User: The target is a glutaredoxin domain-containing protein from Gammaproteobacteria, and the binder is a nanobody.

Target: MPLKALALLLFSLVIADYFHLLEPRLTPNNKSVILYSTSWCRYCEQARDFFTRQNIHFIEKDIERDPIARQEYEQYHGQGVPLIVINDTLMQGFQARRFQQLYEK

Starting nanobody: QVQLQESGGGLVQAGGSLRLSCAGSGRPLSGYSIAWFRQAPGKEREFVSSIYIDTGKTVYRDSVKGRFTIARDNAANAVYLQMNSLKPEDTAVYYCAAYDYVTREYYWGQGTQVTVSS

Co-folded model of the target and the binder:
């Protein structure tokens, strides 16, 4: 493979990864997804963006603005944000691969 | 604007049951989370249970899990708290509350007294 073709391929892969073009498409299902978040949380933004790209319906609950959400979060023994609840399974933090495993079972 | 009205409190012996109601008026409860809180004399108000009306998803305080059941009745525009195996430490004024994500307003009922005698 000529050097220029390899460089273009590697650049294309970096661009595709940056824009999530190689992200696997999750299979739609009826699972409940709840995102406990704050407005300032960068990892909450990553989760929100991922759910939007995947057309995953979710309910976002801001634990600083909503006292009921704060109490729900504490009953789940949350340790930082985001806390994600998929049906009855808790996911502390957001990792797309881990979310896919729990969402698709 | 939603208004909340609690009812169903009373005096009951330990081991007994009560069913509290939280009736919504002015607006449907759809889009709200409805929660029960309680406050015993000299203590801080504490969370008991919540339900998200649109999905029916529930959360419970650990000390009431398995004894209390929160449920919705959308036709009656109401939420219920079924309280079984009641203990004297459940004695409190019980309040229902809602948070409106659009208006960012927090609504409370007036409270209903629950007294559990030993």
């Amino acid at each position: 493979m000529p050097l220029k073709a390899l460089a273009l391929l590697l650049f294309s892969l970096v661009i595709a990864d940056y824009f999530h073009l190689l992200e696997p498409r999750l299979t739609p299902n009826n699972k409940s997804v709840i995102l406990y978040s704050t407005s300032w949380c960068r990892y909450c933004e990553q989760a929100r963006d991922f759910f939007t790209r995947q057309n995953i319906h979710f309910i976002e609950k801001d634990i600083e603005r909503d006292p009921i959400a704060r109490q729900e979060y504490e009953q789940y023994h949350g340790q930082g944000v985001p806390l994600i609840v998929i049906n009855d399974t808790l996911m502390q933090g957001f990792q797309a691969r881990r979310f896919q495993q729990l969402y698709e079972k | 604007q939603v208004q909340l009205q609690e009812s169903g409190g009373g005096l009951v012996q330990a081991g007994g049951s009560l069913r509290l109601s939280c009736a919504g008026s002015g607006r449907p409860l759809s889009g709200y989370s409805i929660a029960w809180f309680r406050q015993a004399p000299g203590k801080e108000r504490e969370f008991v249970s919540s339900i998200y009306i649109d999905t029916g998803k529930t959360v419970y305080r650990d000390s009431v899990k398995g004894r209390f059941t929160i449920a919705r009745d959308n036709a009656a525009n109401a939420v219920y708290l079924q309280m079984n195996s009641l203990k004297p430490e459940d004695t409190a004024v019980y309040y229902c509350a809602a948070y409106d994500y659009v208006t960012r307003e927090y609504y409370w009922g007036q409270g209903t007294q629950v007294t559990v005698s030993s």

Where does the nanobody sit?

Model: It covers a helix running through target Pro67, Ile68, Gln71, Glu72, Gln75 and Tyr76, the preceding loop at Arg65 and Asp66, and nearby strand and loop residues. Structures and effects alike are computed predictions, not measurements. Numbering is sequential along each chain, with no antibody scheme, and each step is compared with the parent, the best design so far.

User: What does Tyr106→Phe do in the binder's CDR3?

Model: It is expected to help, and is carried forward. Either ring rests on target Pro67 and Ile68, and binder Ser33 now also meets Ile68. This nonpolar patch probably prefers a ring without a hydroxyl.

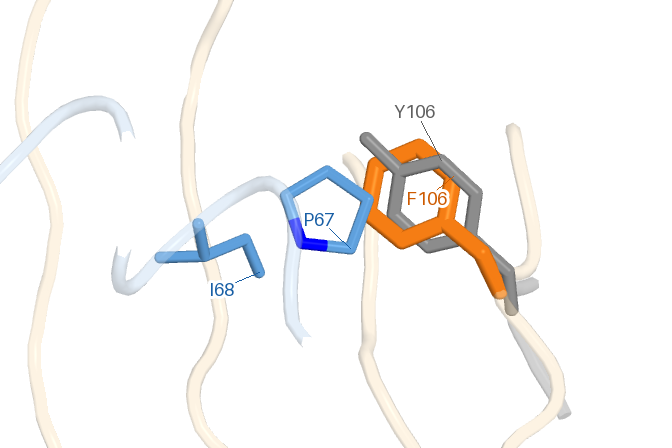
Tyr106→Phe beside target Pro67 and Ile68, with the old side chain gray, the new one orange and target residues blue. Throughout, dashed lines are the polar contacts of just the one model drawn; only those that persist from model to model count as bonds in the text.

User: And Ile34→Thr in CDR1?

Model: This edit is expected to hurt badly, so the parent stays. Both side chains only graze target Ile68. Binder Ser33 loses its contact with Ile68, while binder Tyr52 gains one with target Lys61. The smaller, polar threonine may support the loop less well.

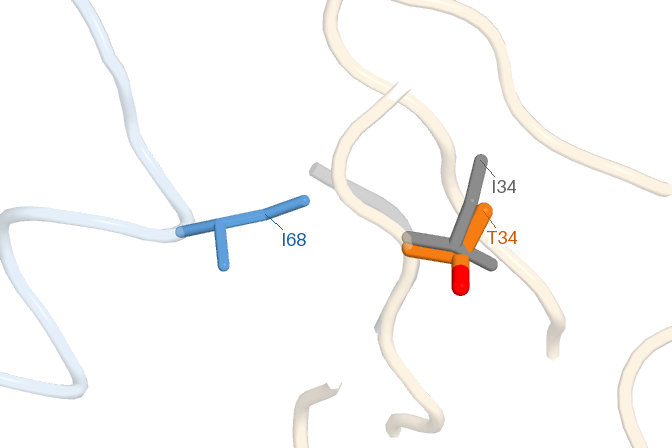
Ile34→Thr near target Ile68.

User: What about Tyr101→Lys in CDR3?

Model: Little change is expected, and the parent keeps tyrosine. Tyr101 lies against target Asp66 and hydrogen-bonds to it, whereas lysine just brushes target Glu60. That suggests the bond contributes little overall.

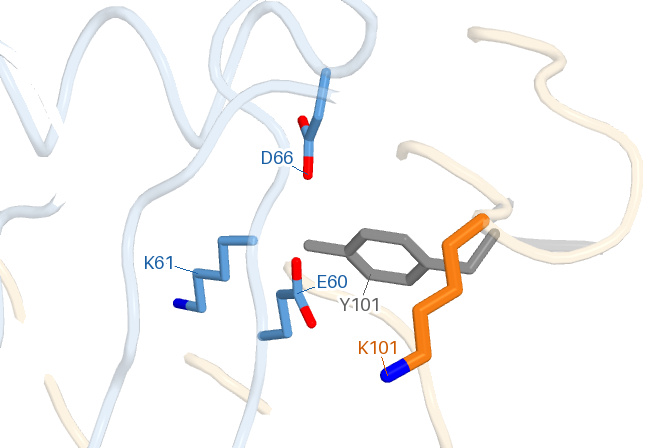
Tyr101→Lys with target Glu60, Lys61 and Asp66.

User: How does Val59→Tyr in CDR2 fare?

Model: It is expected to hurt greatly and is dropped. Valine nestles against target Glu72, Gln75 and Tyr76, but with tyrosine the binder cannot be placed reliably. The ring may be too bulky for this stretch of helix.

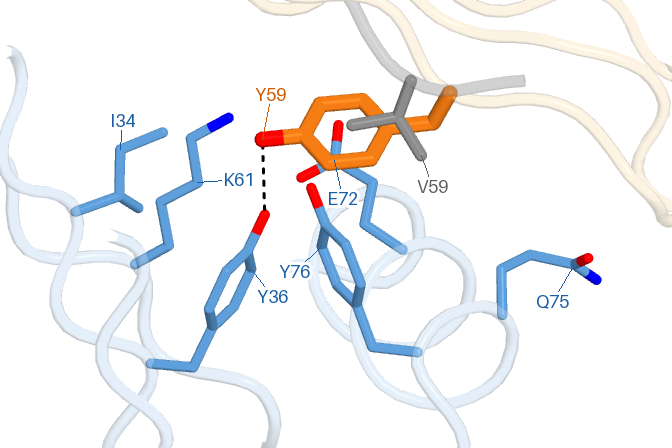
Val59→Tyr with nearby target residues, including Glu72, Gln75 and Tyr76.

User: And Tyr99→His in CDR3?

Model: Histidine is expected to hurt a great deal, so tyrosine stays. Tyr99 spans target Arg65, Asp66 and Pro67 and hydrogen-bonds to the Arg65 backbone. Histidine instead bonds to Asp66 and touches it and Ile68. The smaller ring seems unable to cover the loop as tyrosine does.

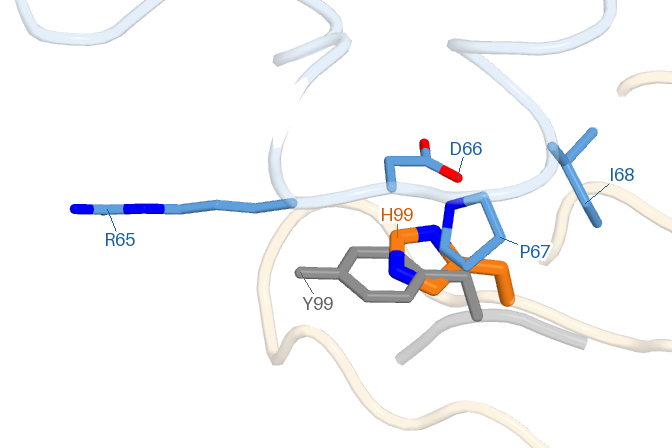
Tyr99→His beside target Arg65, Asp66, Pro67 and Ile68.

User: What happens with Tyr52→Arg in CDR2?

Model: This step is expected to hurt severely and is set aside. Tyrosine leans on target Ile59, while the arginine variant has no dependable modelled position. A flexible, charged side chain is plausibly a poor substitute for a ring against that hydrophobic residue.

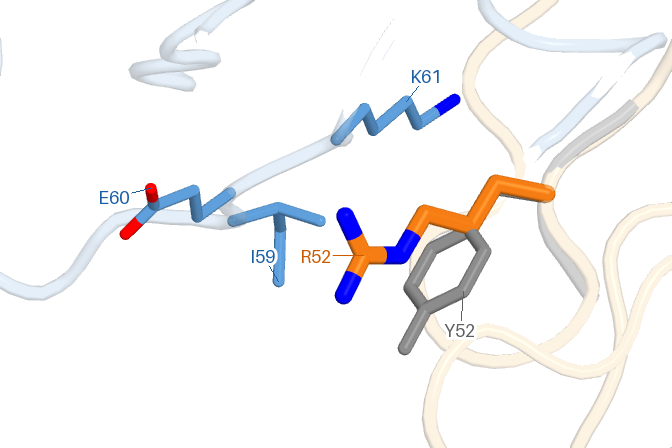
Tyr52→Arg, laid onto the parent's pose, near target Ile59, Glu60 and Lys61.

User: What about Phe106→Asp?

Model: It is expected to hurt heavily, and phenylalanine remains. Aspartate forms a salt bridge with target Arg65 but gives up Pro67 and Ile68, and binder Ser33 also loses Ile68. The charge pair apparently cannot repay the lost nonpolar packing.

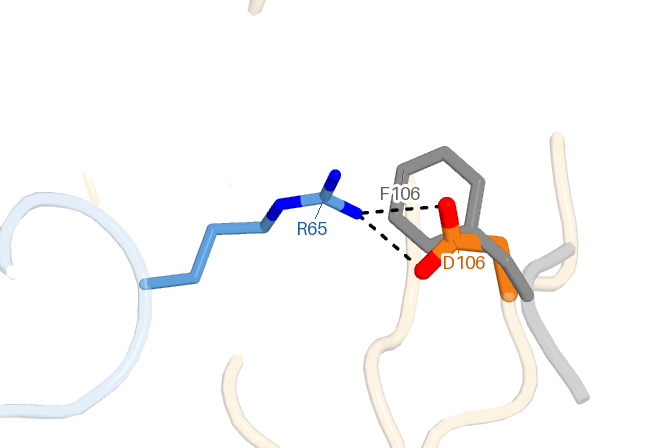
Phe106→Asp near target Arg65, with the parent laid onto the new pose.

User: And Val59→Thr?

Model: Threonine is expected to hurt, so it is not kept. Of valine's target partners, it retains Glu72 but loses Gln75 and Tyr76. The two side chains are similar in size, which points to a need for nonpolar character here.

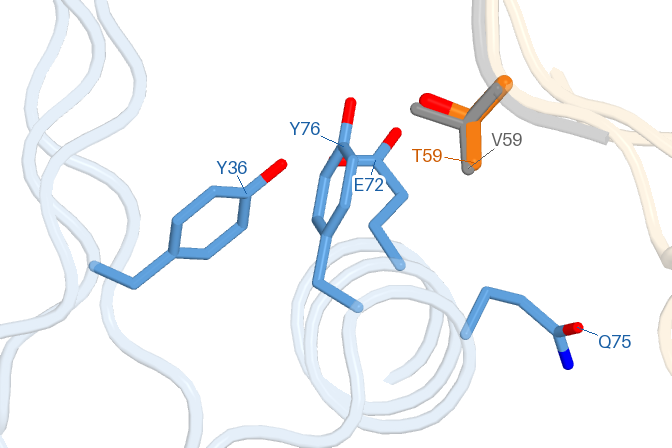
Val59→Thr with target Tyr36, Glu72, Gln75 and Tyr76.

User: What does Arg104→Glu do in CDR3?

Model: The charge reversal is expected to help, and it joins Phe106 in the parent. Arginine puts a positive charge next to target Arg65, whereas glutamate forms a salt bridge with it. Turning repulsion into attraction is the likely benefit.

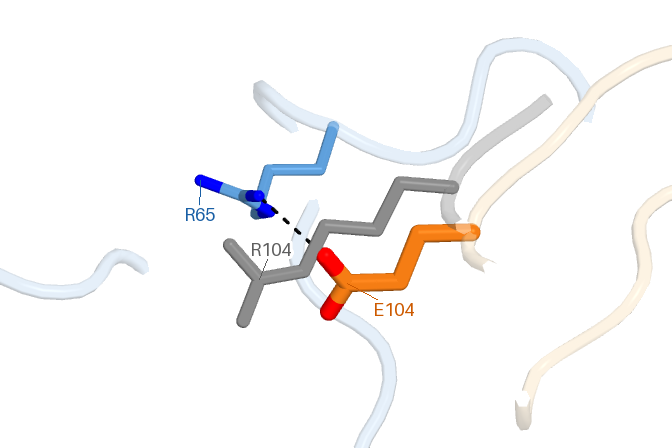
Arg104→Glu beside target Arg65.

User: How about Val59→Leu?

Model: This edit is expected to hurt, so valine stays. Leucine meets the same target residues, Glu72, Gln75 and Tyr76, so the contacts do not explain the loss. Its longer shape may fit less comfortably.

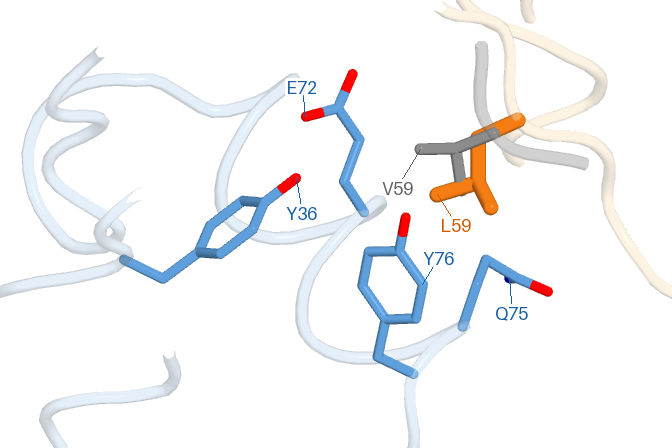
Val59→Leu with target Tyr36, Glu72, Gln75 and Tyr76.

User: And Ser50→Asp in CDR2?

Model: It is expected to hurt sharply and is discarded. Serine sits against target Glu72 and hydrogen-bonds to it. With aspartate no trustworthy arrangement emerges, perhaps because two negative charges would face each other.

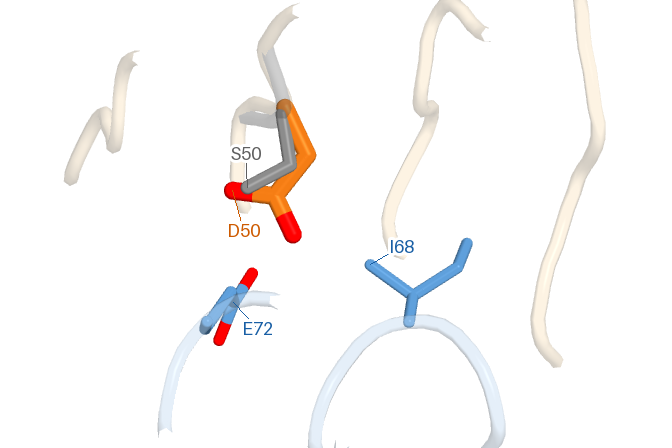
Ser50→Asp, laid onto the parent's pose, near target Ile68 and Glu72.

User: What comes of Tyr99→Pro?

Model: Proline is expected to hurt badly, leaving the parent unchanged. In this parent, tyrosine lies along target Arg65, Asp66 and Pro67, while proline touches Asp66, Pro67 and Ile68. Binder Ser33 gains a hydrogen bond to target Lys61, and binder Glu104 settles against Arg65, but these do not compensate. Like histidine, proline fails to reach Arg65, which may be their shared weakness.

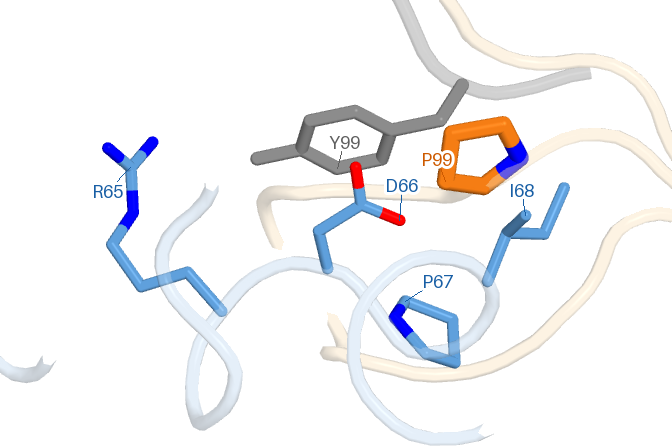
Tyr99→Pro beside target Arg65, Asp66, Pro67 and Ile68.

User: And Phe106→Tyr?

Model: Restoring tyrosine is expected to hurt greatly, so Phe106 stays. Both rings contact target Pro67 and Ile68. The direction agrees with the first step, again suggesting an unwelcome hydroxyl, though the contacts do not account for so large a loss.

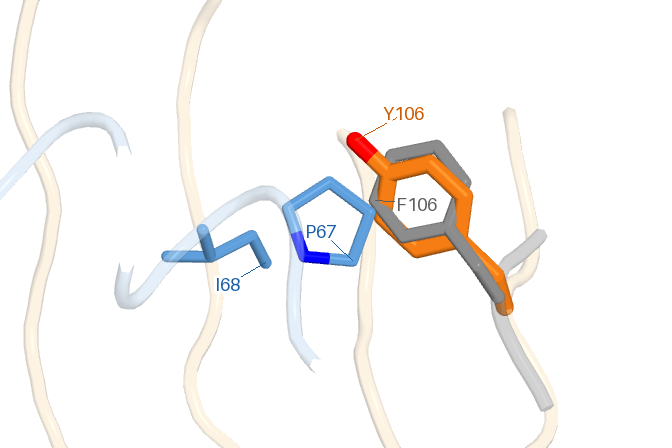
Phe106→Tyr beside target Pro67 and Ile68.

User: What does Ala97→Phe do in CDR3?

Model: It is expected to hurt and is not adopted. Alanine scarcely reaches target Ile68. The new ring covers Pro67 and Ile68, and binder Tyr99 also gains Ile68, but binder Phe106 loses both. The two phenylalanines appear to compete for one patch.

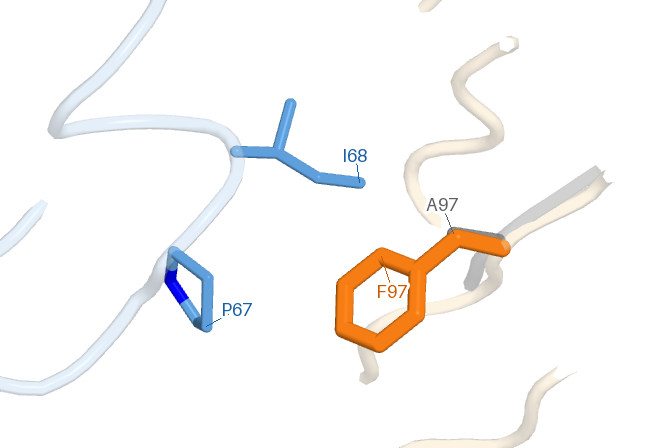
Ala97→Phe beside target Pro67 and Ile68.

User: What about Ser50→Arg?

Model: Arginine is expected to hurt severely, so serine remains. Serine hydrogen-bonds to target Glu72, and although arginine's charge could complement that residue, the variant cannot be modelled in a reliable position. Since aspartate also fares badly, the spot probably has room only for a small, neutral side chain.

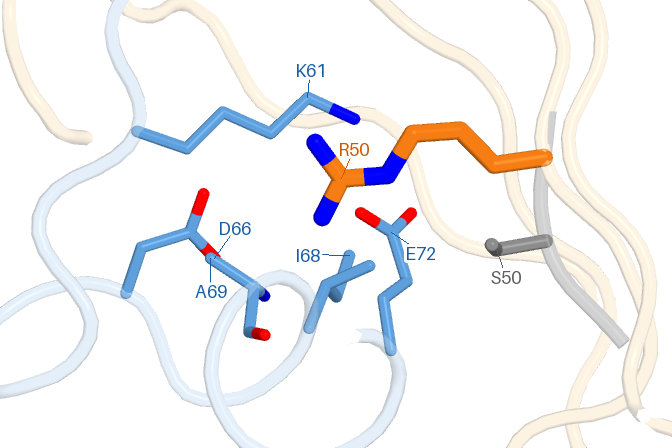
Ser50→Arg with nearby target residues, including Asp66, Ile68 and Glu72.

User: How does Tyr101→Leu fare?

Model: Leucine is expected to help, and enters the parent. Tyrosine here contacts target Lys61 and Asp66, hydrogen-bonding to the latter, while leucine keeps only Lys61. As with the lysine edit, the bond seems dispensable. Leucine may suit the hydrocarbon part of Lys61, though contacts alone do not explain the gain.

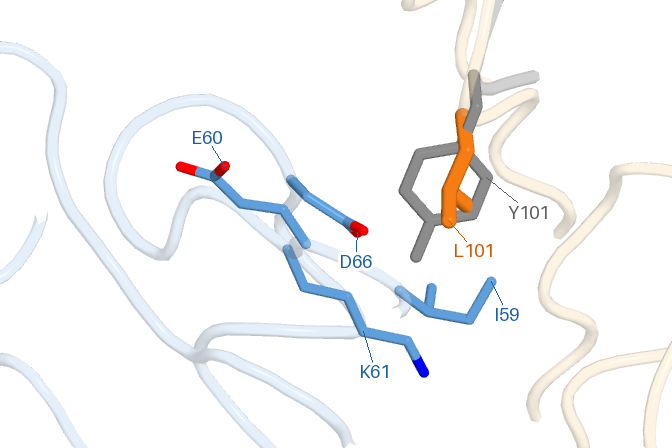
Tyr101→Leu with target Ile59, Glu60, Lys61 and Asp66.

User: Which design comes out best overall?

Model: The one carrying Tyr106→Phe, Arg104→Glu and Tyr101→Leu, all in CDR3. Together they are expected to help greatly relative to the start, and the interface is predicted with confidence.

Final nanobody: QVQLQESGGGLVQAGGSLRLSCAGSGRPLSGYSIAWFRQAPGKEREFVSSIYIDTGKTVYRDSVKGRFTIARDNAANAVYLQMNSLKPEDTAVYYCAAYDLVTEEFYWGQGTQVTVSS

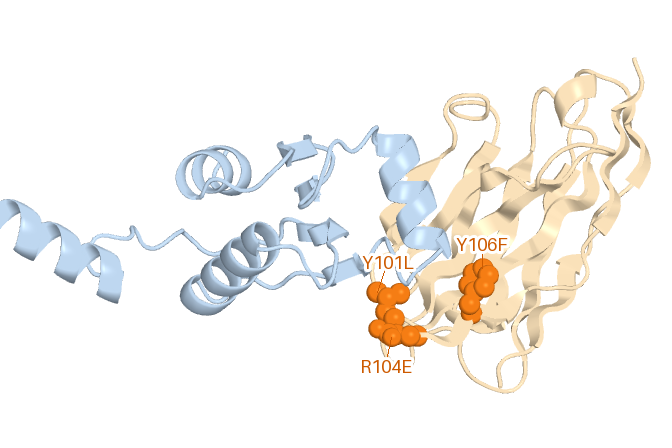
The whole final complex, with the target pale blue, the binder pale orange and the side chains that differ from the start as orange spheres.

User: What does this target want from a binder?

Model: In CDR3, the predictions favor a nonpolar ring at binder position 106 over target Pro67 and Ile68, a negative charge at 104 facing target Arg65, tyrosine at 99 along the Arg65 loop, and leucine at 101 against target Lys61.

In CDR2, they favor a small hydrogen-bonding serine at 50 for target Glu72, tyrosine at 52 on target Ile59, and a compact, nonpolar valine at 59 against the helix. Binder Phe37 and Phe47 also rest on that helix, and binder Lys57 forms a salt bridge with target Asp88, though no step tests them.

They disfavor either charge at binder position 50, arginine at 52 or 104, bulkier or more polar residues at 59, threonine at 34, shorter side chains at 99, a competing ring at 97, and a hydroxyl or acid at 106.